The target is a bacterial single-stranded DNA-binding protein.

Target sequence: MAGSVNKVILIGNLGKDPEIRVLENGTKLARFSIATSENYTDKTTGERRDITDWHNIVVWRGLADVVEKYLTKGQKVYIEGKLKTRSWQDEAGATKYSTEVVADNMTMLSSKSENTNSSKQPDFNTGNTPEKPKPMSGGLSEDDDDDLPF

Starting binder sequence: SPEDSEEEALALFFMAGALLDYLLERGDSPEIRRAERAFRELARAIGRGADEETVERKFDRFVRAFDRAERQ

Predicted starting complex, target first:
């Protein structure tokens, strides 16, 4: 190749059930979004802050079958694919862009154990943070600075 | 809601785009060119804010052109 790489590797959780589309010719497509989150502590106040990014994933054919059968809101997946950016013109003639991941490999990381729906609180109510993030582009809570502590 | 309709239209647009990319990797042909034109018609409909029924119709037209091109 001409010395370029287009490779995406993501691990994240679904924000809602996947969208499935079966075409007239029987081809199956699926689209879903996954969240990746980073927690980071403000050095000055000691307060915990969260940064969440959402990634749109498209799969088709055999992978779409797996998505339809097994993948639901909240499940964790490993994704490999490529970035694809598409453009179109709006009514004013302005070019709009959108970017998604076209996946060519997917591994479910929480499939069968998550299906039991018996979420055991291992140590009590006080051991868990009950905050539920809002799935939105740009983050779970307020975006911090450029610092992304992994 | 209008936000849900727009999100649905973008989903269809990206799905069609993934299929078109597959065709373009296989070469060029009159059938692939027809699929490309159908994709551009879908993109134009999205850009002008066409209603859900129109976007669906353009997507289905693209899918038929894709199917013909894939069989070649």
């Amino acid at each position: 190749m001409a010395g370029s790489v287009n490779k995406v590797i993501l691990i994240g959780n679904l924000g809602k059930d996947p969208e499935i589309r079966v075409l007239e010719n029987g081809t199956k497509l699926a689209r879903f979004s996954i969240a990746t989150s980073e927690n980071y502590t403000d050095k000055t106040t000691g307060e915990r802050r969260d940064i969440t990014d959402w990634h749109n994933i498209v799969v088709w054919r055999g992978l779409a079958d797996v998505v339809e059968k097994y993948l639901t809101k909240g499940q964790k997946v490993y994704i490999e694919g490529k970035l694809k950016t598409r453009s179109w013109q709006d009514e004013a003639g302005a070019t709009k862009y959108s970017t998604e991941v076209v996946a060519d490999n997917m591994t479910m990381l929480s499939s069968k154990s998550e299906n039991t729906n018996s979420s055991k609180q291992p140590d009590f109510n006080t051991g868990n943070t009950p905050e539920k993030p809002k799935p939105m582009s740009g983050g779970l809570s307020e975006d911090d600075d450029d610092d992304l502590p992994f | 809601s209008p936000e849900d309709s727009e999100e649905e239209a973008l989903a269809l647009f990206f799905m069609a785009g993934a299929l078109l990319d597959y065709l373009l990797e296989r070469g060029d042909s009159p059938e692939i060119r027809r699929a490309e034109r159908a994709f551009r018609e879908l993109a134009r409909a999205i850009g002008r804010g066409a209603d859900e029924e129109t976007v669906e119709r353009k997507f289905d037209r693209f899918v038929r052109a894709f199917d013909r091109a894939e069989r070649q």

All structures and effects described here come from a structural model, so they are predictions that no experiment has verified.

If L10->I/D67->N/E70->L is introduced into the binder, binding is predicted to weaken. In the starting design, L10 in helix 1 rests on the target's W88, while in helix 3 D67 hydrogen-bonds to the target's N25 and E70 forms a salt bridge with its R61. Leucine cannot make that bridge, but the variant has no reliable placement to inspect. The starting design remains the reference, the best so far.

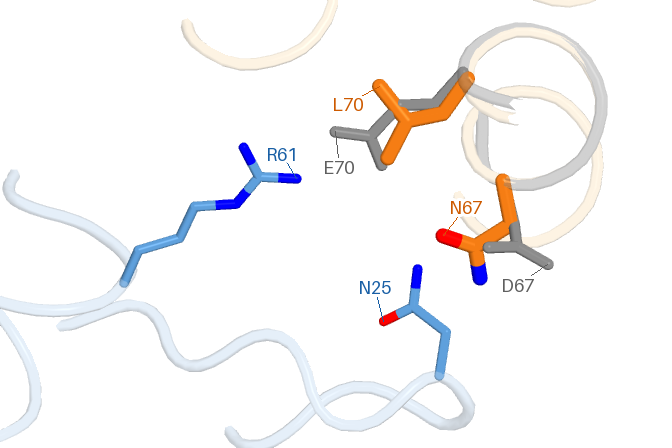
D67->N and E70->L near the target's N25 and R61, laid onto the earlier pose, with old side chains gray, new ones orange and target residues blue. Dashes in these pictures mark polar contacts in a single prediction; a bond that most other predictions lack is treated as absent in the text.

The predicted verdict on A18->V/V63->H is improved binding. In helix 1, A18 only grazes the target, whereas V18 sits against its V58, W60 and V102, plausibly filling a hydrophobic gap. In helix 3, H63 keeps valine's contact with the target's L23 and adds E24, although the binder's R64 loses its salt bridge to E24. Both changes enter the reference.

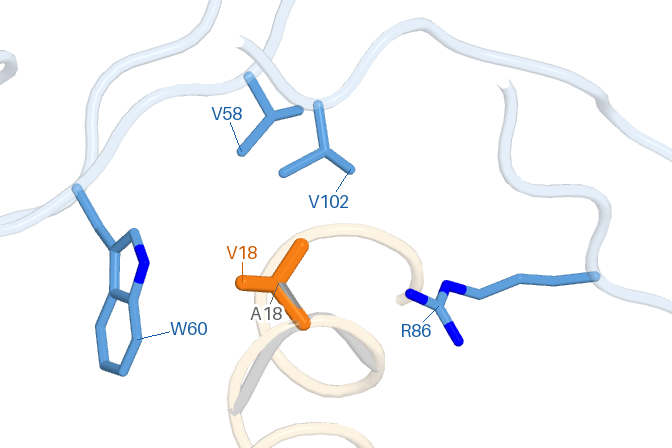
A18->V among the target's V58, W60, R86 and V102, with the old binder laid onto the new pose.

Once F14->Y/R48->H is made, the modelled interaction is badly undermined. The binder's F14 lies against the target's K84, R86, S98 and E100. Y14 keeps most of these contacts and adds hydrogen bonds to S98 and the nearby target backbone, while H48 in helix 2 meets the target's E91 more fully than arginine does. These apparent gains do not explain the result, and the variant is dropped.

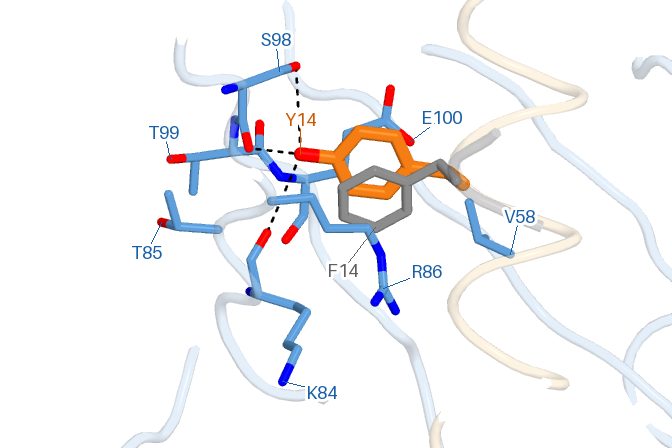
F14->Y beside the target's K84, R86, S98 and E100.

The modelled interface after F14->L/D21->K/F59->Y is much less stable, and the reference stands. D21 in helix 1 forms salt bridges with the target's K84 and R86, so lysine there would probably be repelled. The variant also alters the binder's F14 contact and adds a hydroxyl to F59, which touches the target's R21 and L23. With no dependable pose, these effects cannot be separated.

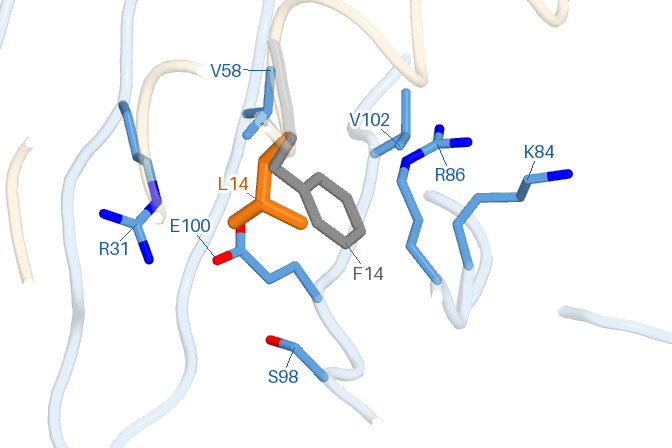
F14->L laid onto the earlier pose, near the target's K84, R86, S98 and E100.

With F14->A/R71->S, binding is expected to weaken. Of the binder's F14 contacts, alanine retains only the one with the target's E100. Neither residue at binder position 71 touches the target steadily, so the lost surface at 14 is the likelier cause. Neither change is kept.

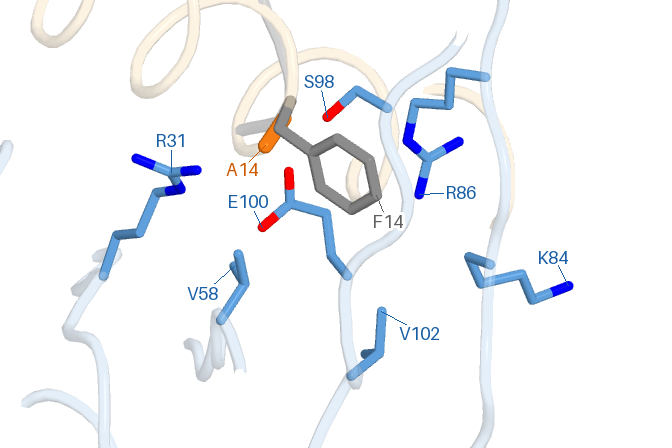
F14->A near the target's K84, R86, S98 and E100.

The computed verdict on M15->Y is sharply reduced binding. M15 in helix 1 nestles among the target's R21, L29, A30 and R31, and with tyrosine the model cannot place the binder convincingly. A flexible methionine can probably follow this surface where a broad, rigid ring cannot. M15 stays.

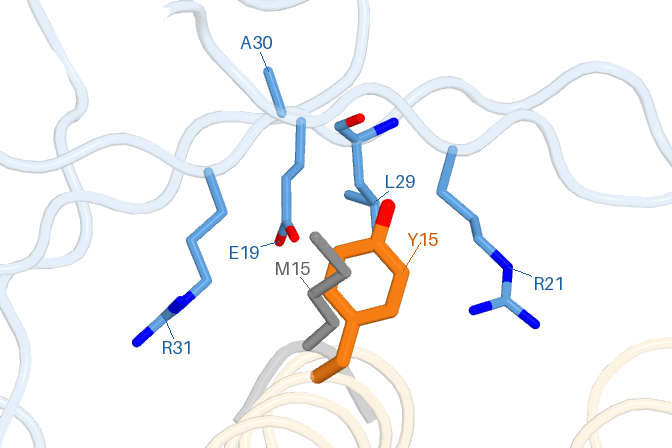
M15->Y among the target's E19, R21, L29, A30 and R31.

Once E7->R is made, the predicted interaction is greatly weakened. E7 in helix 1 forms a salt bridge with the target's R31. Arginine gives that up and lies near the target's positive K16, while the binder's M15 loses touch with the target's R21. The charge reversal seems costly in this setting, and the reference is unchanged.

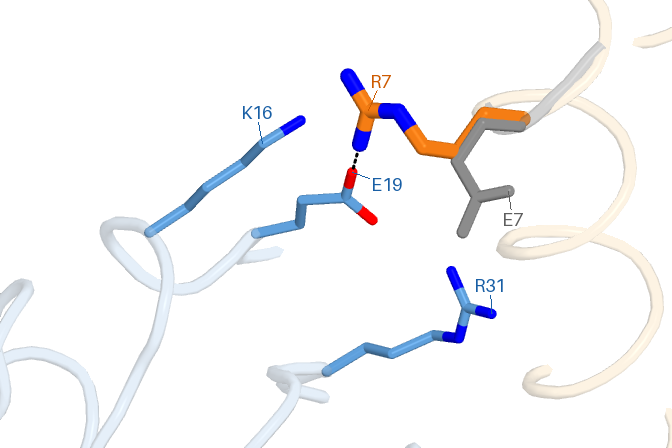
E7->R near the target's K16, E19 and R31.

The interface after L12->E/Y22->T/R68->Y is predicted to be far less stable, with no trustworthy pose. In helix 1, L12 touches the target's R21 and Y22 covers its W60 and R61, while the binder's R68 has no steady partner. Threonine is probably too short to replace the ring, though its share of the loss is unknown. The variant is set aside.

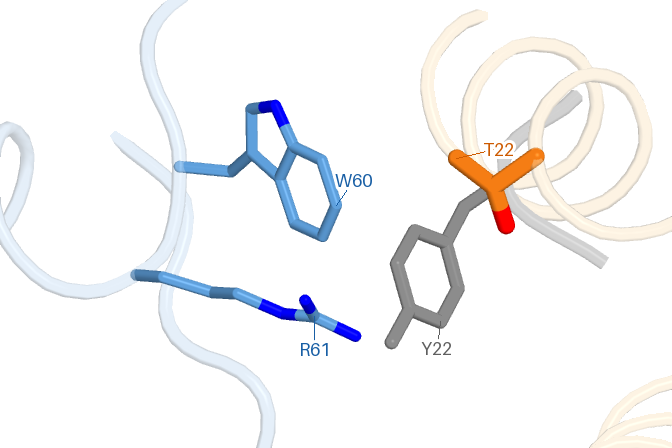
Y22->T beside the target's W60 and R61.

If F14->W/G17->W is introduced, binding is expected to weaken severely. The binder's G17 comes close enough to the target's R86 to hydrogen-bond through its backbone, and F14 lies one helical turn away. Two tryptophans may crowd this close approach, although no clear pose emerges to show it. Both are discarded.

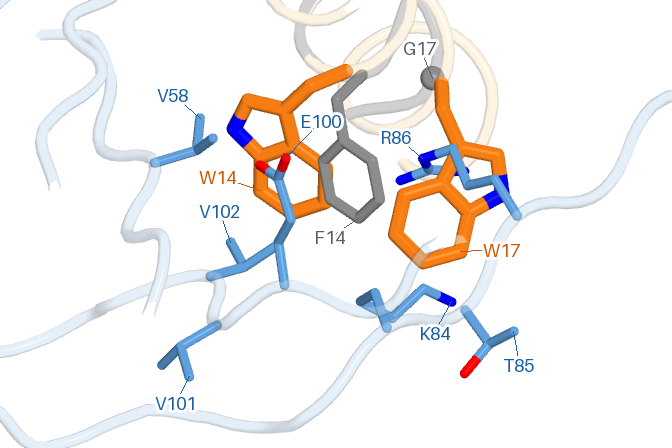
F14->W and G17->W laid onto the earlier pose, near the target's V58, K84, R86 and E100.

The model's verdict on L19->F/I46->L/R64->K is reduced binding. In helix 1, F19 keeps leucine's contacts with the target's L29 and W60 and adds L23 and T27. L46 in helix 2 still meets the target's W88, and K64 loses a faint contact with its E24. Elsewhere, the binder's E8 approaches the target's like-charged E19, and M15 leaves the target's A30. These mixed shifts offer no clear explanation, and the reference holds.

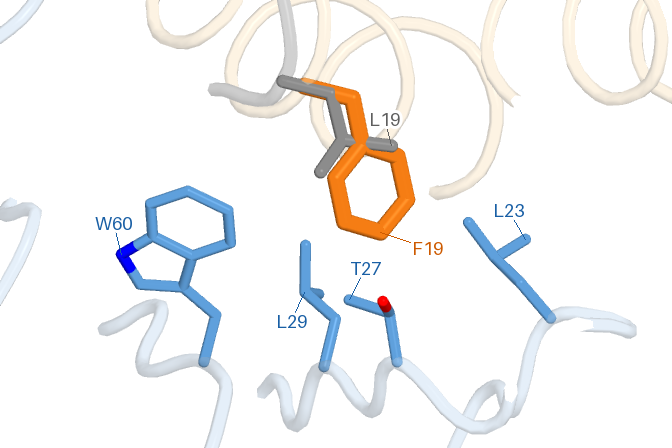
L19->F against the target's L23, T27, L29 and W60.

Once D67->I is made, the computed interaction is strengthened. Isoleucine gives up aspartate's hydrogen bond to the target's N25 but still lies against that loop residue. The binder's Y22 gains a hydrogen bond to the target's R61, and its F66 reaches the target's L23. A nonpolar side chain may seat helix 3 better than a charge that is costly to strip of water. I67 joins the reference.

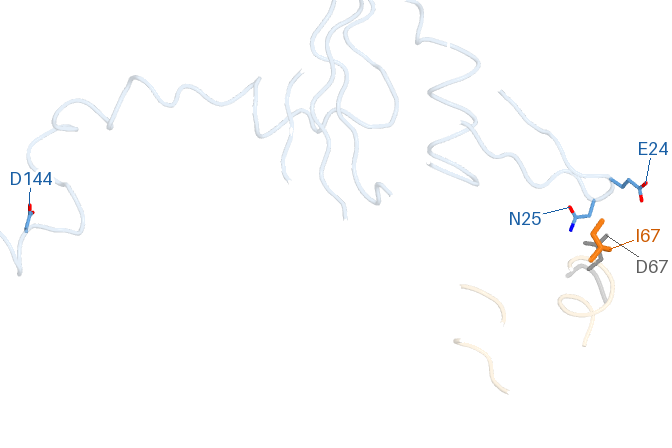
D67->I near the target's E24, N25 and D144.

The modelled interface after A11->Q/F13->H is far less stable, leaving the binder's position uncertain. In helix 1, A11 sits against the target's R31, and F13 against its R86 and W88. Glutamine may need too much room, or histidine may be a poorer partner for tryptophan. Neither is retained.

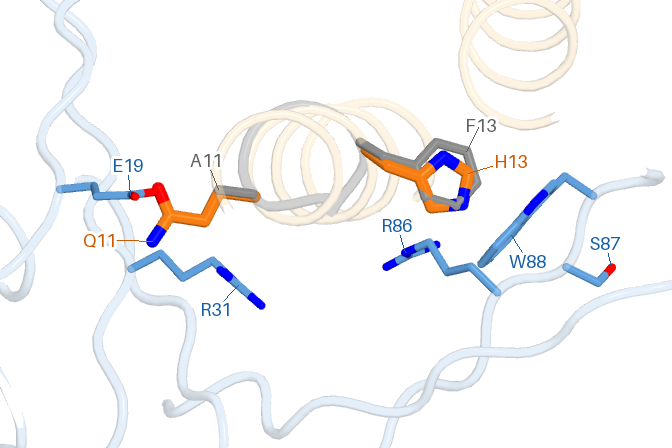
F13->H and A11->Q laid onto the earlier pose, near the target's E19, R31, R86 and W88.

With D21->Q/A43->M/H63->Y, predicted binding weakens greatly. Glutamine removes the charge that pairs the binder's D21 with the target's K84 and R86, and methionine adds bulk in helix 2 beside the target's W88. Tyrosine replaces a histidine that touches the target's L23 and hydrogen-bonds to its E24 backbone. No reliable pose shows which matters most, and the reference stands.

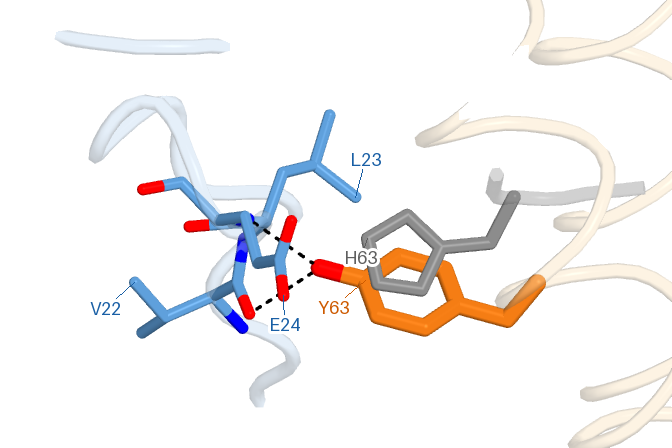
H63->Y beside the target's V22, L23 and E24.

The predicted verdict on E7->R/F14->T/I46->F is improved binding, in a shifted pose. The binder's E7, by now only brushing the target's R31, becomes an arginine lying on its W54. T14 keeps the contact with the target's E100 but trades R86, S98 and T99 for R31 and a hydrogen bond to N56. F46 stays on the target's W88, and the binder's E8 gains a salt bridge to the target's K16. Since E7->R alone was harmful earlier, its effect apparently depends on its surroundings. All three enter the reference, with none individually credited.

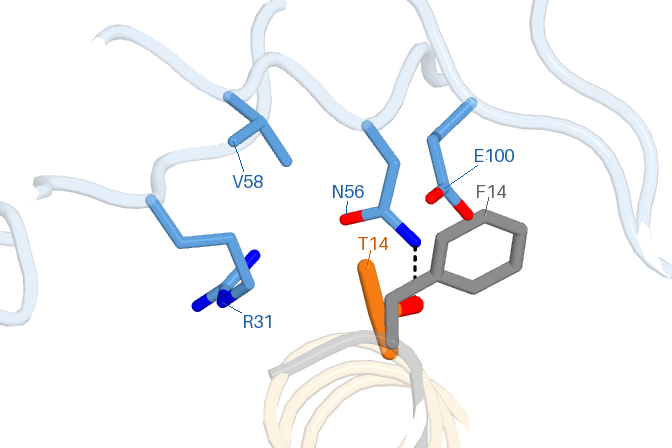
T14 replacing F14 near the target's R31, N56, V58 and E100, with the old binder laid onto the new pose.

Once R7->W/T14->N/R26->N is made, the modelled interaction is severely undermined and no pose is convincing. The variant replaces the binder's R7 against the target's W54, T14 against its N56, and R26, which skims its N25. Asparagine can hydrogen-bond but lacks threonine's branched shape, one possible cost among several. The changes are dropped.

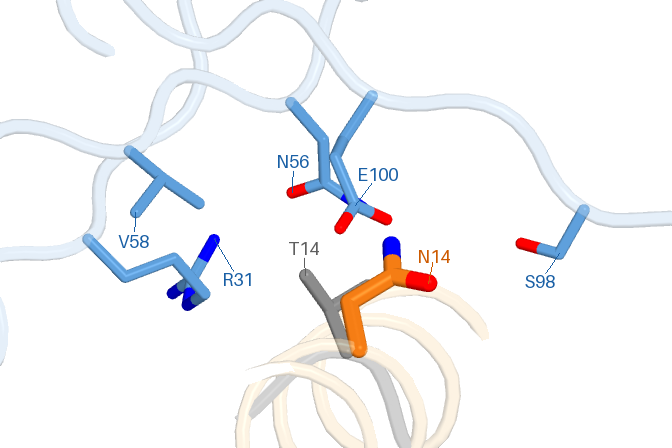
T14->N laid onto the earlier pose, near the target's R31, N56 and E100.

The interface after L19->A/D21->Q/F39->W is expected to be much less stable, and the reference is unchanged. The binder's L19 only lightly touches the target's L23 and L29, as F39 in helix 2 does its R86. Removing D21's salt bridges is therefore a natural suspect, but the pose is unresolved, and the other changes could disturb the binder's own fold.

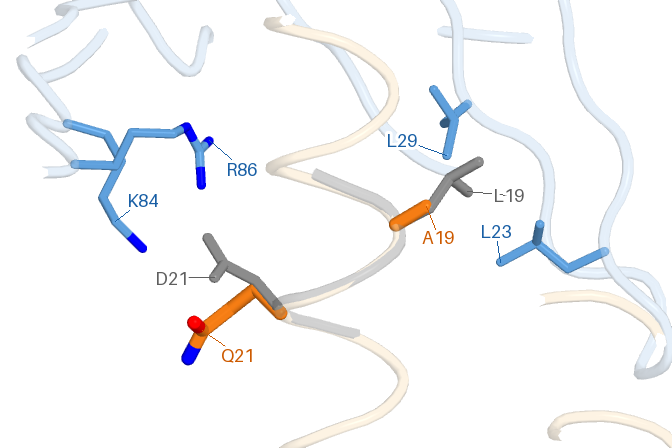
D21->Q and L19->A laid onto the earlier pose, near the target's L23, L29, K84 and R86.

If D21->E/R26->E is introduced, binding is predicted to weaken markedly, again without a settled pose. Glutamate keeps the charge facing the target's K84 and R86 but extends it by one carbon. Either that reach matters or reversing the binder's R26, near the target's N25, is harmful. Neither change is kept.

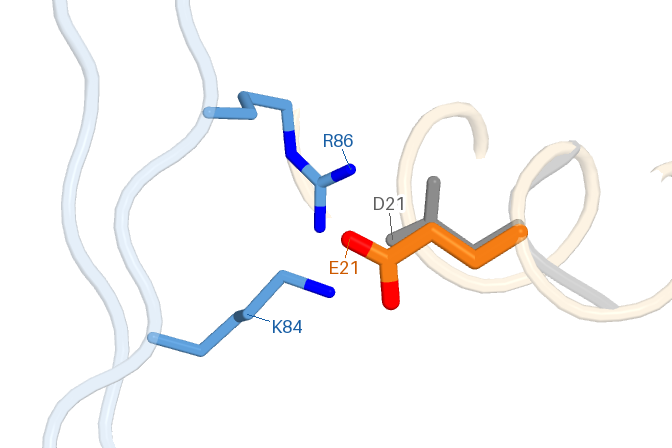
D21->E laid onto the earlier pose, beside the target's K84 and R86.

The computed verdict on D4->A/E8->Y/H63->A is improved binding, and the pose shifts. Binder position 4 has no steady contact either way. Y8 gives up the salt bridge to the target's K16 and only brushes its E19 and R21, while A63 exchanges a hydrogen bond to the target's R21 for contact with L23. The binder's L10 gains the target's R31, and R7 moves from the target's W54 to the like-charged K16. These contacts do not readily explain the gain. All three changes are kept.

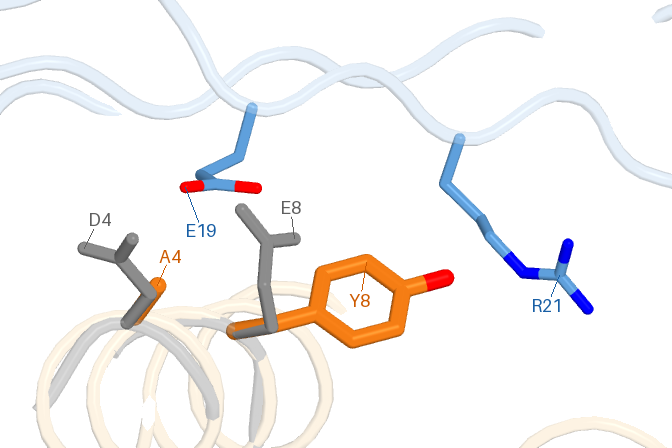
E8->Y and D4->A, shown with the target's E19 and R21 and the old binder laid onto the new pose.

This variant is the best overall, with a confidently modelled interface and predicted binding far better than the starting design's.

Final binder sequence: SPEASERYALALFTMAGVLLDYLLERGDSPEIRRAERAFRELARAFGRGADEETVERKFDRFARAFIRAERQ

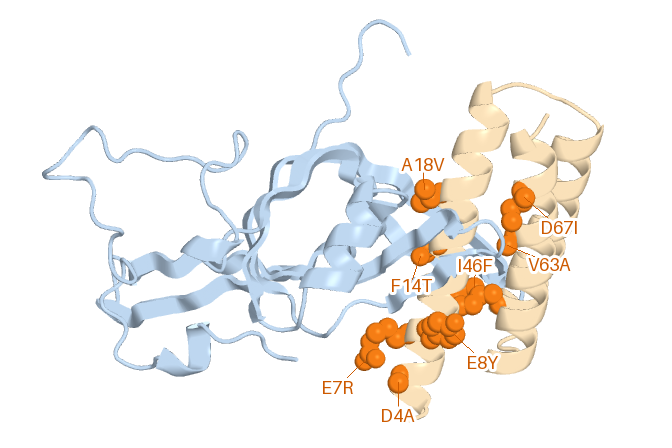
The final complex, with the target pale blue, the binder pale orange and side chains that differ from the start as orange spheres.

The predictions favor a binder whose first helix lays closely fitting nonpolar side chains across the target's strands: flexible M15 at the target's L29 and R31, compact V18 at its V58 and V102, and L19 and Y22 at its W60. The binder's F13 and F46 cover the target's W88, while F59, A63, F66 and I67 line the target's L23 to N25 stretch.

They also favor acidic binder residues opposite the target's arginines: D21 at R86, E56 and D60 at R21, and E70 at R61. Small residues appear to suit binder positions 11 and 17, and threonine suits 14 in the shifted pose, though these preferences come from combined changes.

The predictions argue against tyrosine at binder position 15, arginine at 7 without accompanying changes and, less certainly, replacing D21 or crowding 14 and 17 with large rings. Extra contacts or hydrogen bonds alone do not reliably signal better predicted binding to this target.